# Mutating a nanobody against a putative D-alanine-poly(phosphoribitol) ligase subunit

The target is subunit 2 of a putative D-alanine-poly(phosphoribitol) ligase from Nitrospirota, or possibly one domain of this modular protein.

Target sequence: MRTAQETALAKHITEWVKRGRSTNGVDVPDFSEDTDLIAAGILDSRGFIEMMLEVEQQTGNRIDLNDIDPSEFTTIKGLCRCAMSQASPC

Starting nanobody, numbered sequentially along its chain: QVQLQESGGGLVQAGGSLRLSCAASGSISDFNTMGWYRQAPGKQRELVAVIDDDGPYYADSVKGRFTISRDNAKNTVYLQMDSLRPEDTAVYYCNAIRETKSLHFYWGQGTQVTVSS

Structure prediction before any mutation:
């Protein structure tokens, strides 16, 4: 189940994504931690890598892309869960 | 059907240089991002550098020493590795990303880089 740390991380990353989009002067569609950010056109591949790196910085953990299909974790919720549980339950 | 083939790894003295190459072949030639990751024994794979149309990004540990570049016509990404240190010893994996409505990651088999002191 979801920890308070995981919830707080997802909230931080959501605001981080919103700040990056607002700084670029682009209207950002409403999205949530459950939104597939690639499918919705909110992030591109570079944006996903940057979000992943921000999650790694906030947690001090590496996200191991070798064992994970990143297309399953293009939501903030999924990525944050993966980072908080390093090898599981991603 | 995409294959990524790394080359250029090997044994080098600390302070030396190596240039890694990774050529993509197969039915897909239109990658949004290419890059390099590495995995030292007992550690998780970590990002080294990526490059897209907006330019390169480097991990802090390699900034100023490594240079990533890309030849889109050849579907090839390069990593120039200068001022090598023993801590750079790892298997280096080429990565390519194709973006559609989702992300598709492709990985090479890896090339060993060993830096001796």
């Amino acid at each position: 189940m979801r920890t308070a740390q995981e919830t707080a991380l997802a909230k931080h990353i959501t605001e981080w994504v919103k700040r990056g989009r607002s700084t670029n002067g682009v209207d950002v569609p409403d999205f949530s931690e459950d939104t597939d950010l690639i499918a919705a056109g909110i992030l591109d591949s570079r944006g996903f890598i940057e979000m992943m790196l921000e999650v790694e910085q906030q947690t001090g953990n590496r996200i191991d892309l070798n064992d994970i299909d990143p297309s399953e974790f293009t939501t903030i919720k999924g990525l944050c869960r993966c980072a908080m549980s390093q090898a599981s339950p991603c | 059907q995409v294959q990524l083939q790394e080359s250029g790894g090997g044994l080098v003295q600390a302070g030396g240089s190596l240039r890694l190459s990774c050529a993509a072949s197969g039915s897909i030639s239109d990658f949004n991002t290419m890059g390099w990751y590495r995995q030292a024994p007992g550690k998780q794979r970590e990002l080294v550098a990526v490059i897209d149309d907006d330019g390169p990004y480097y991990a802090d540990s390699v900034k100023g020493r490594f240079t990533i570049s890309r030849d889109n016509a050849k579907n090839t990404v390069y990593l120039q590795m200068d001022s090598l240190r023993p801590e750079d010893t790892a298997v280096y994996y080429c990565n390519a990303i194709r973006e559609t409505k989702s992300l598709h990651f492709y990985w090479g088999q890896g090339t060993q880089v060993t830096v001796s002191s």

All structures and binding effects described here come from computation and are not measured at the bench.

## Candidate 1: D54R

In this model, D54R appears to leave the nanobody better at binding the target. Asp54, in the CDR2 loop, only grazes the target's Arg46. Arg54 packs against that residue and forms a salt bridge with the target's Asp44. Pairing opposite charges probably outweighs the cost of bringing two arginines together. This candidate becomes the current lead.

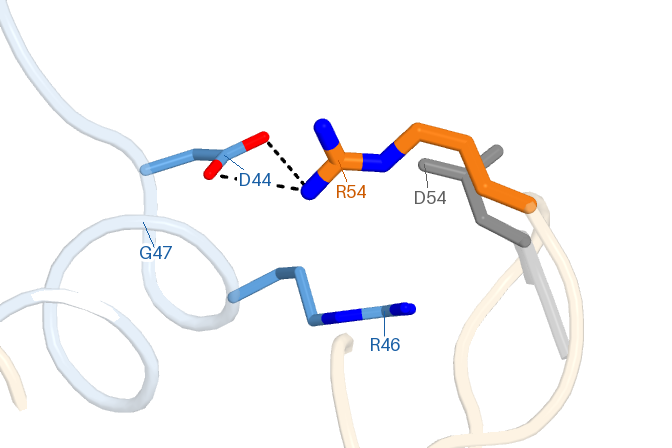
D54R beside target Asp44, Arg46 and Gly47, with the old side chain gray, the new one orange and target residues blue. In every panel, a dashed line is a polar contact in that particular model; the text counts only contacts that most of the models share.

## Candidate 2: I97E

In the I97E variant, predicted recognition of the target is poorer than in the current lead. Ile97, in CDR3, rests against the target's Ser45 and Ile49. Glutamate hydrogen-bonds to Ser45 but gives up Ile49, suggesting that a polar bond poorly replaces this hydrophobic contact. The pose also shifts, bringing binder Tyr37 onto target Ile49 and Leu53 while breaking the salt bridge from binder Glu46 to target Arg62. Ile97 stays.

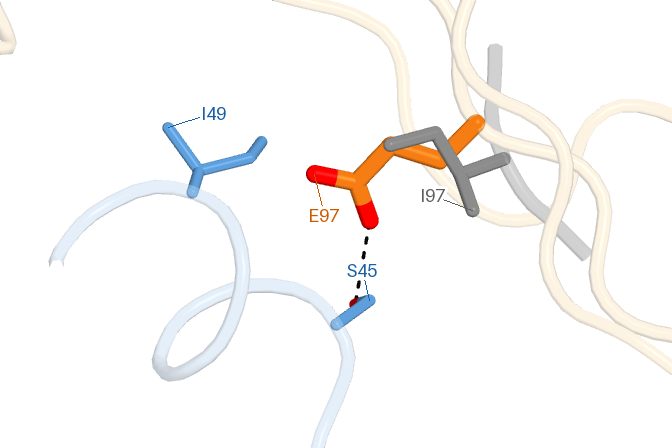
I97E with target Ser45 and Ile49.

## Candidate 3: I97T

The I97T variant's affinity is estimated to be lower than that of the current lead. Threonine makes the same trade, gaining a hydrogen bond to target Ser45 and losing Ile49, and the pose shifts again. Because threonine is uncharged, the shared problem is probably lost nonpolar surface. The mutation is dropped.

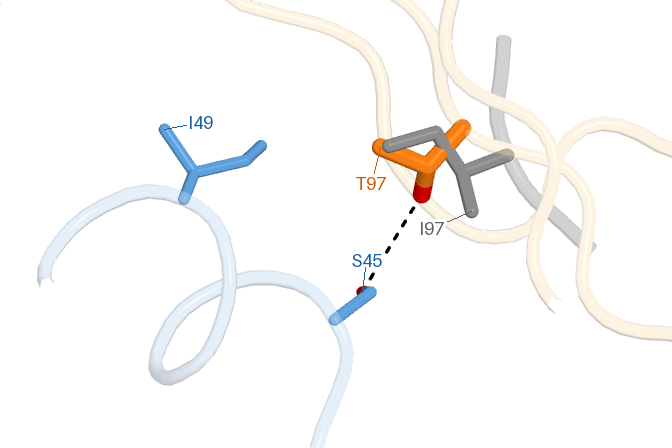
I97T with target Ser45 and Ile49.

## Candidate 4: F105N

F105N appears to leave the modelled nanobody far worse at binding. Phe105, in CDR3, lies against a hydrophobic patch formed by the target's Phe48, Leu65 and Pro70. A small, polar asparagine is unlikely to cover that surface, although the variant cannot be placed reliably enough to describe its contacts. The current lead keeps Phe105.

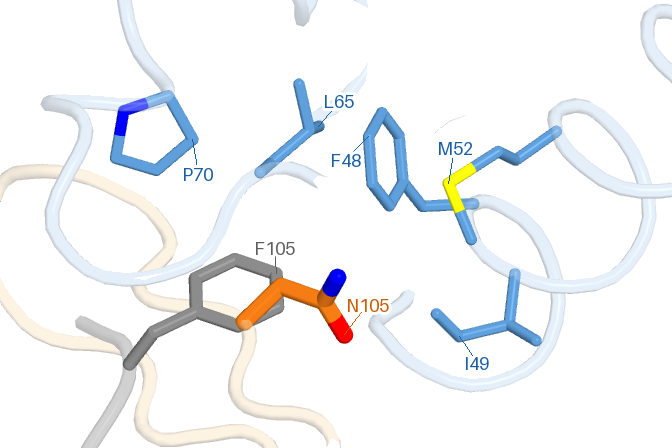
F105N with target Phe48, Ile49, Met52, Leu65 and Pro70.

## Candidate 5: R54G

With R54G, recognition of the target is predicted to be poorer than in the current lead. Glycine has no side chain to pair with target Asp44 or lean on Arg46, and it makes no lasting contact. The binder's Leu47 and Trp107 also lose their packing on target Leu53 and Leu65, respectively, so the cost may extend beyond the loop. Arg54 is retained.

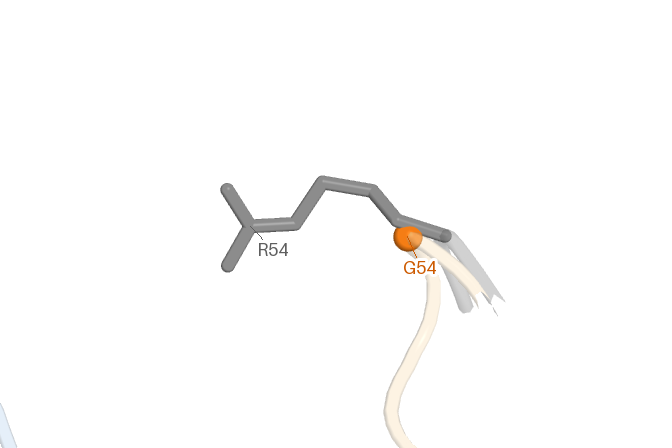
R54G, with the old binder overlaid on the new pose and no target residue near enough to draw.

## Candidate 6: Y57L

The Y57L variant's estimated affinity is higher than that of the current lead. Tyr57, in CDR2, packs against target Leu53. Leucine keeps that contact and also reaches target Arg46. The smaller aliphatic side chain may fit this surface more comfortably than a rigid ring. Leu57 joins Arg54 in the current lead.

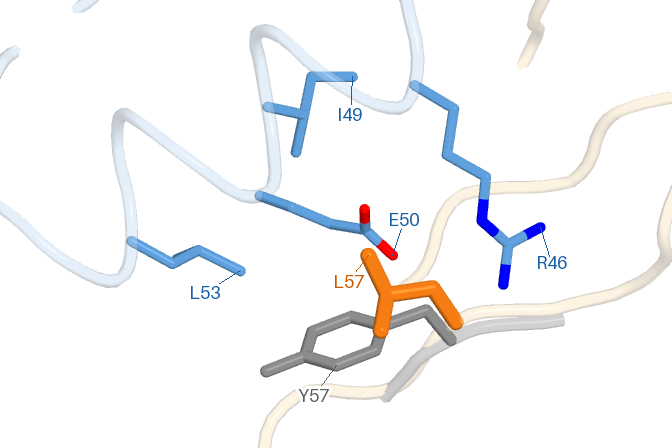
Y57L with target Arg46, Ile49, Glu50 and Leu53.

## Candidate 7: L103V

In this model, L103V appears to weaken binding. Leu103, in CDR3, nestles among the target's Ile38, Ser45, Phe48 and Thr74. Valine, one carbon shorter, holds on to Ile38 alone. A new hydrogen bond from binder Trp107 to target Asn66 apparently cannot make up for the lost packing, and Leu103 stays.

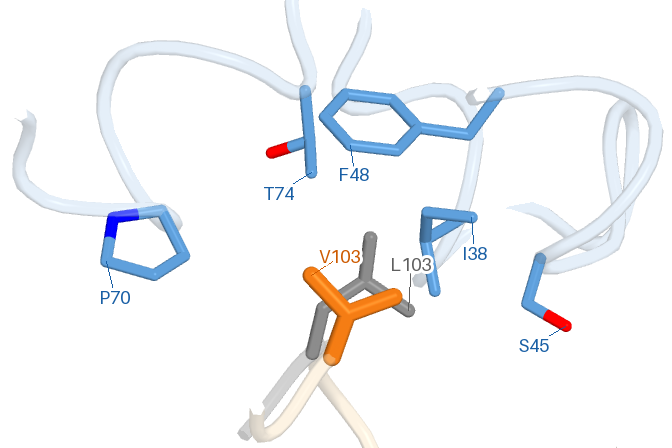
L103V with target Ile38, Ser45, Phe48, Pro70 and Thr74.

## Candidate 8: D52Q

In the D52Q variant, computed recognition is far poorer than in the current lead. Asp52, in CDR2, both packs against target Arg46 and forms a salt bridge with it. Glutamine preserves the packing, but its neutral amide cannot supply the ion pair. With no other contact changing, the lost charge is the likeliest explanation. Asp52 is kept.

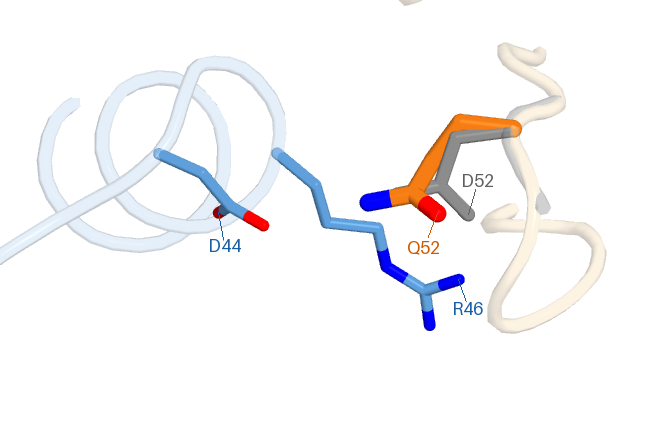
D52Q with target Asp44 and Arg46.

## Candidate 9: L103P

The L103P variant's affinity is estimated to fall below the current lead's. Proline retains target Ile38 and Thr74 but loses Ser45 and Phe48. Its ring restricts the backbone, which may explain changes nearby: binder Lys101 meets target Ala39, and binder Glu99 gains a hydrogen bond to target Ser45 while approaching the like-charged Asp44. Proline is not carried forward.

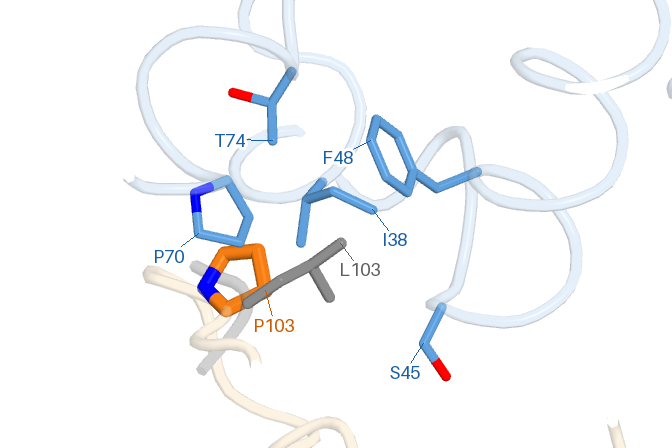
L103P with target Ile38, Ser45, Phe48, Pro70 and Thr74.

## Candidate 10: T33L, E99Q and S102K

Together, T33L, E99Q and S102K appear to leave the modelled nanobody better at binding. In CDR1, position 33 exchanges a hydrogen bond to target Ser45 for packing against Arg46. In CDR3, Gln99 keeps glutamate's contact with target Asp44 and its hydrogen bond to the Ser45 backbone, and adds Ile38. Lys102 settles against target Ser71, which the binder's serine only brushes.

Elsewhere, binder Arg45 gains a backbone hydrogen bond to target Asp64, while binder Phe105 leaves target Phe48. Removing a negative charge beside Asp44 plausibly helps, but no single mutation can take the credit. All three enter the current lead.

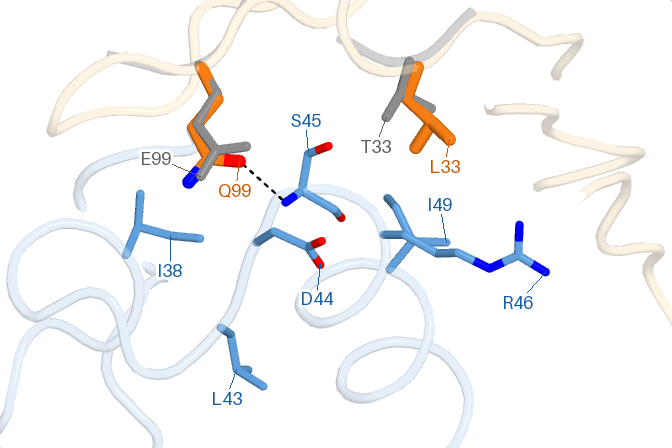
E99Q and T33L with target Ile38, Leu43, Asp44, Ser45, Arg46 and Ile49.

## Candidate 11: L33D, R54E and L103V

With L33D, R54E and L103V, predicted recognition is far poorer than in the current lead. Binder Asp33 trades packing on target Arg46 for a hydrogen bond to Ser45. Binder Glu54 loses the salt bridge to target Asp44 and finds no stable partner. Binder Val103 touches target Pro70 but lets go of Phe48 and Thr74. Several losses probably add up, though their shares cannot be separated. None of the mutations is kept.

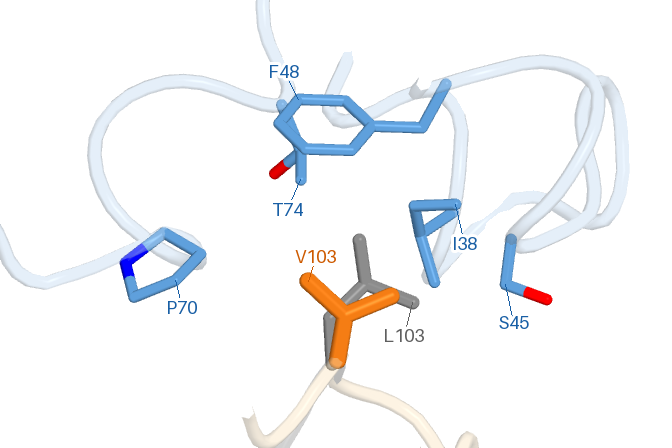
L103V with target Ile38, Ser45, Phe48, Pro70 and Thr74.

## Candidate 12: D52V

The D52V variant's affinity is estimated to be far lower than that of the current lead. Valine still touches target Arg46 but cannot form the salt bridge, and the binder's Leu33 and Pro56 lose their contacts with that arginine too. A polar and a hydrophobic replacement now share a large penalty, which points to aspartate's charge. Asp52 remains.

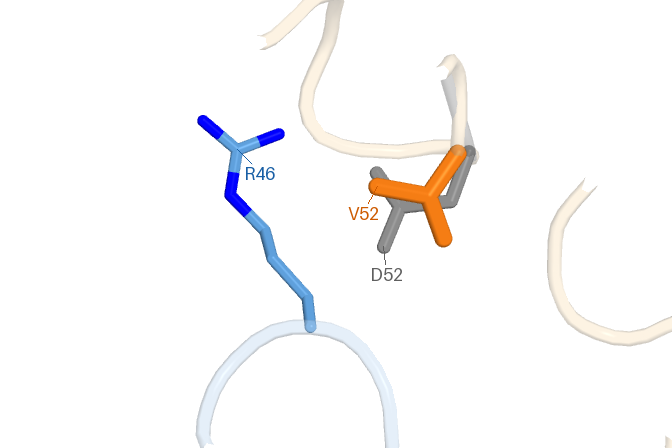
D52V with target Arg46.

## Candidate 13: L103I

In this model, L103I appears to leave the nanobody worse at binding. Isoleucine keeps target Ile38, Ser45 and Phe48 but contacts Pro70 in place of Thr74. Leucine and isoleucine have the same atoms and differ in where they branch, so this site seems sensitive to shape as well as hydrophobicity. The current lead is unchanged.

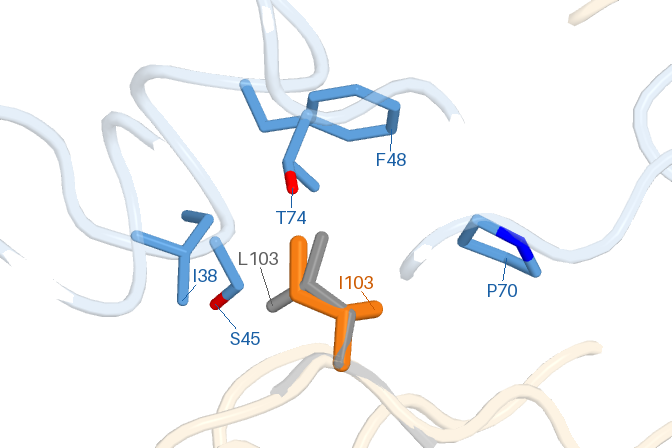
L103I with target Ile38, Ser45, Phe48, Pro70 and Thr74.

## Candidate 14: Q99S

In the Q99S variant, recognition is expected to be poorer than in the current lead. Gln99 packs against target Ile38 and Asp44 and hydrogen-bonds to the Ser45 backbone, whereas serine only skims these residues. Both side chains are neutral and polar, so the difference is probably reach. Gln99 stays.

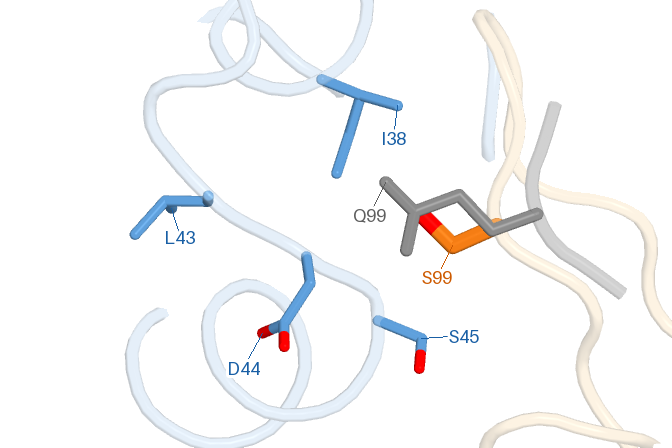
Q99S with target Ile38, Leu43, Asp44 and Ser45.

## Candidate 15: N32D, R54F and G55S

The variant carrying N32D, R54F and G55S has an estimated affinity close to the current lead's. Position 32, in CDR1, hardly meets target Ser45 with either side chain, and position 55 keeps its backbone hydrogen bond to target Arg46. Binder Phe54 loses arginine's contacts with target Asp44 and Arg46, while binder Glu46 gains packing on target Arg62.

Given the cost of R54G, the contacts do not clearly explain this tie. The other changes may compensate, or a bulky residue at 54 may support the loop better than glycine. The current lead stands.

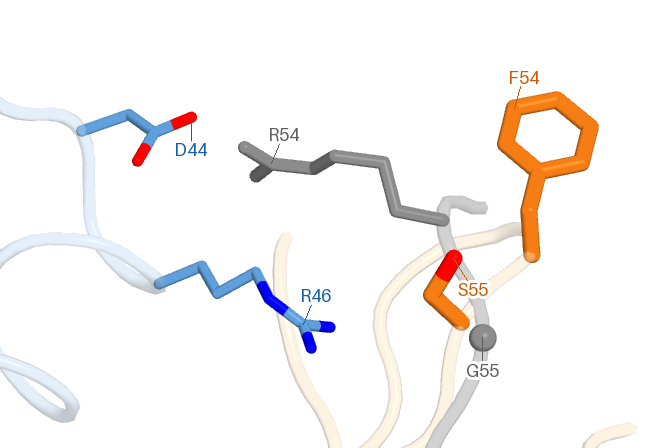
R54F and G55S with target Asp44 and Arg46.

## Candidate 16: F105Y

F105Y appears to make the modelled nanobody a weaker binder. Tyrosine lies against target Leu65 and Pro70 just as phenylalanine does, so the contacts do not account for the result. One possibility is that the added hydroxyl is costly to bury against a nonpolar surface. Phe105 is retained.

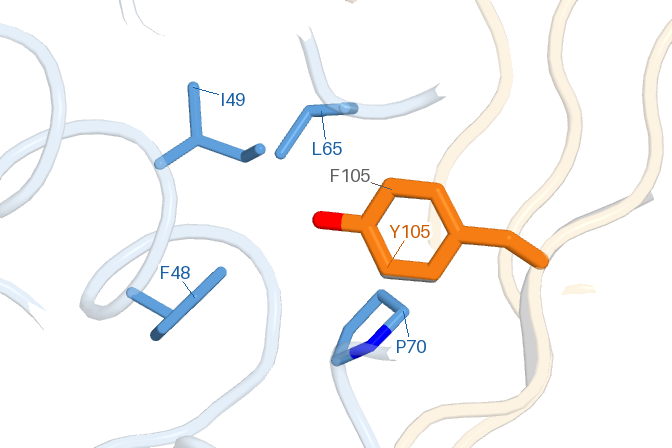
F105Y with target Phe48, Ile49, Leu65 and Pro70.

## The resulting design

The best design overall is candidate 10, which carries T33L, D54R, Y57L, E99Q and S102K. It is predicted to bind far better than the starting nanobody, with moderate confidence in the modelled interface.

Final sequence: QVQLQESGGGLVQAGGSLRLSCAASGSISDFNLMGWYRQAPGKQRELVAVIDDRGPLYADSVKGRFTISRDNAKNTVYLQMDSLRPEDTAVYYCNAIRQTKKLHFYWGQGTQVTVSS

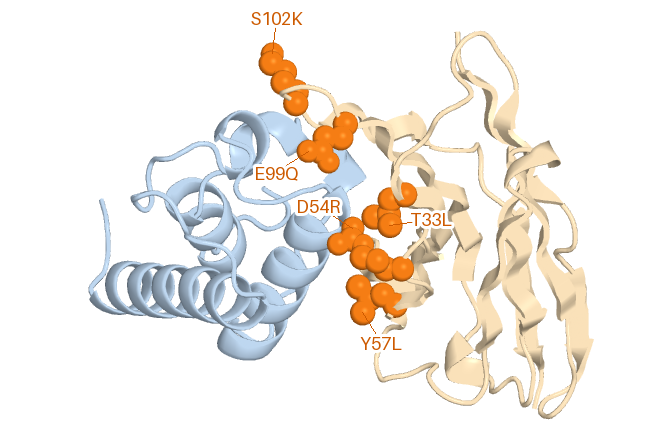
The final complex, with the target pale blue, the binder pale orange and side chains that differ from the start as orange spheres.

## What this target wants from a binder

Around the target's Asp44 and Arg46, the predictions favor complementary charges. The clearest case is binder Asp52 opposite Arg46, where both neutral replacements are very costly. Binder Arg54, opposite Asp44, beats aspartate and glycine, although one combination does about as well without it.

On the target's nonpolar surfaces, they favor well-fitted hydrophobic side chains: binder Leu57 on Leu53, binder Ile97 on Ile49, and binder Phe105 on Leu65 and Pro70. At binder position 103 they prefer leucine, the only residue tried that touches both target Phe48 and Thr74.

Binder position 99 seems to suit a polar side chain long enough to reach the target's Ser45 backbone. Glutamine beats serine there, but its advantage over glutamate is seen only alongside binder Leu33 and Lys102. The binder's framework residues Gln44, Arg45 and Glu46 also engage the target around Arg62, Asp64 and Asn66, though no mutation tests them.

For the binder, the predictions argue against neutralizing Asp52, putting polar groups at 97 or 105, shortening residue 99, and reshaping Leu103, even with a replacement as conservative as isoleucine.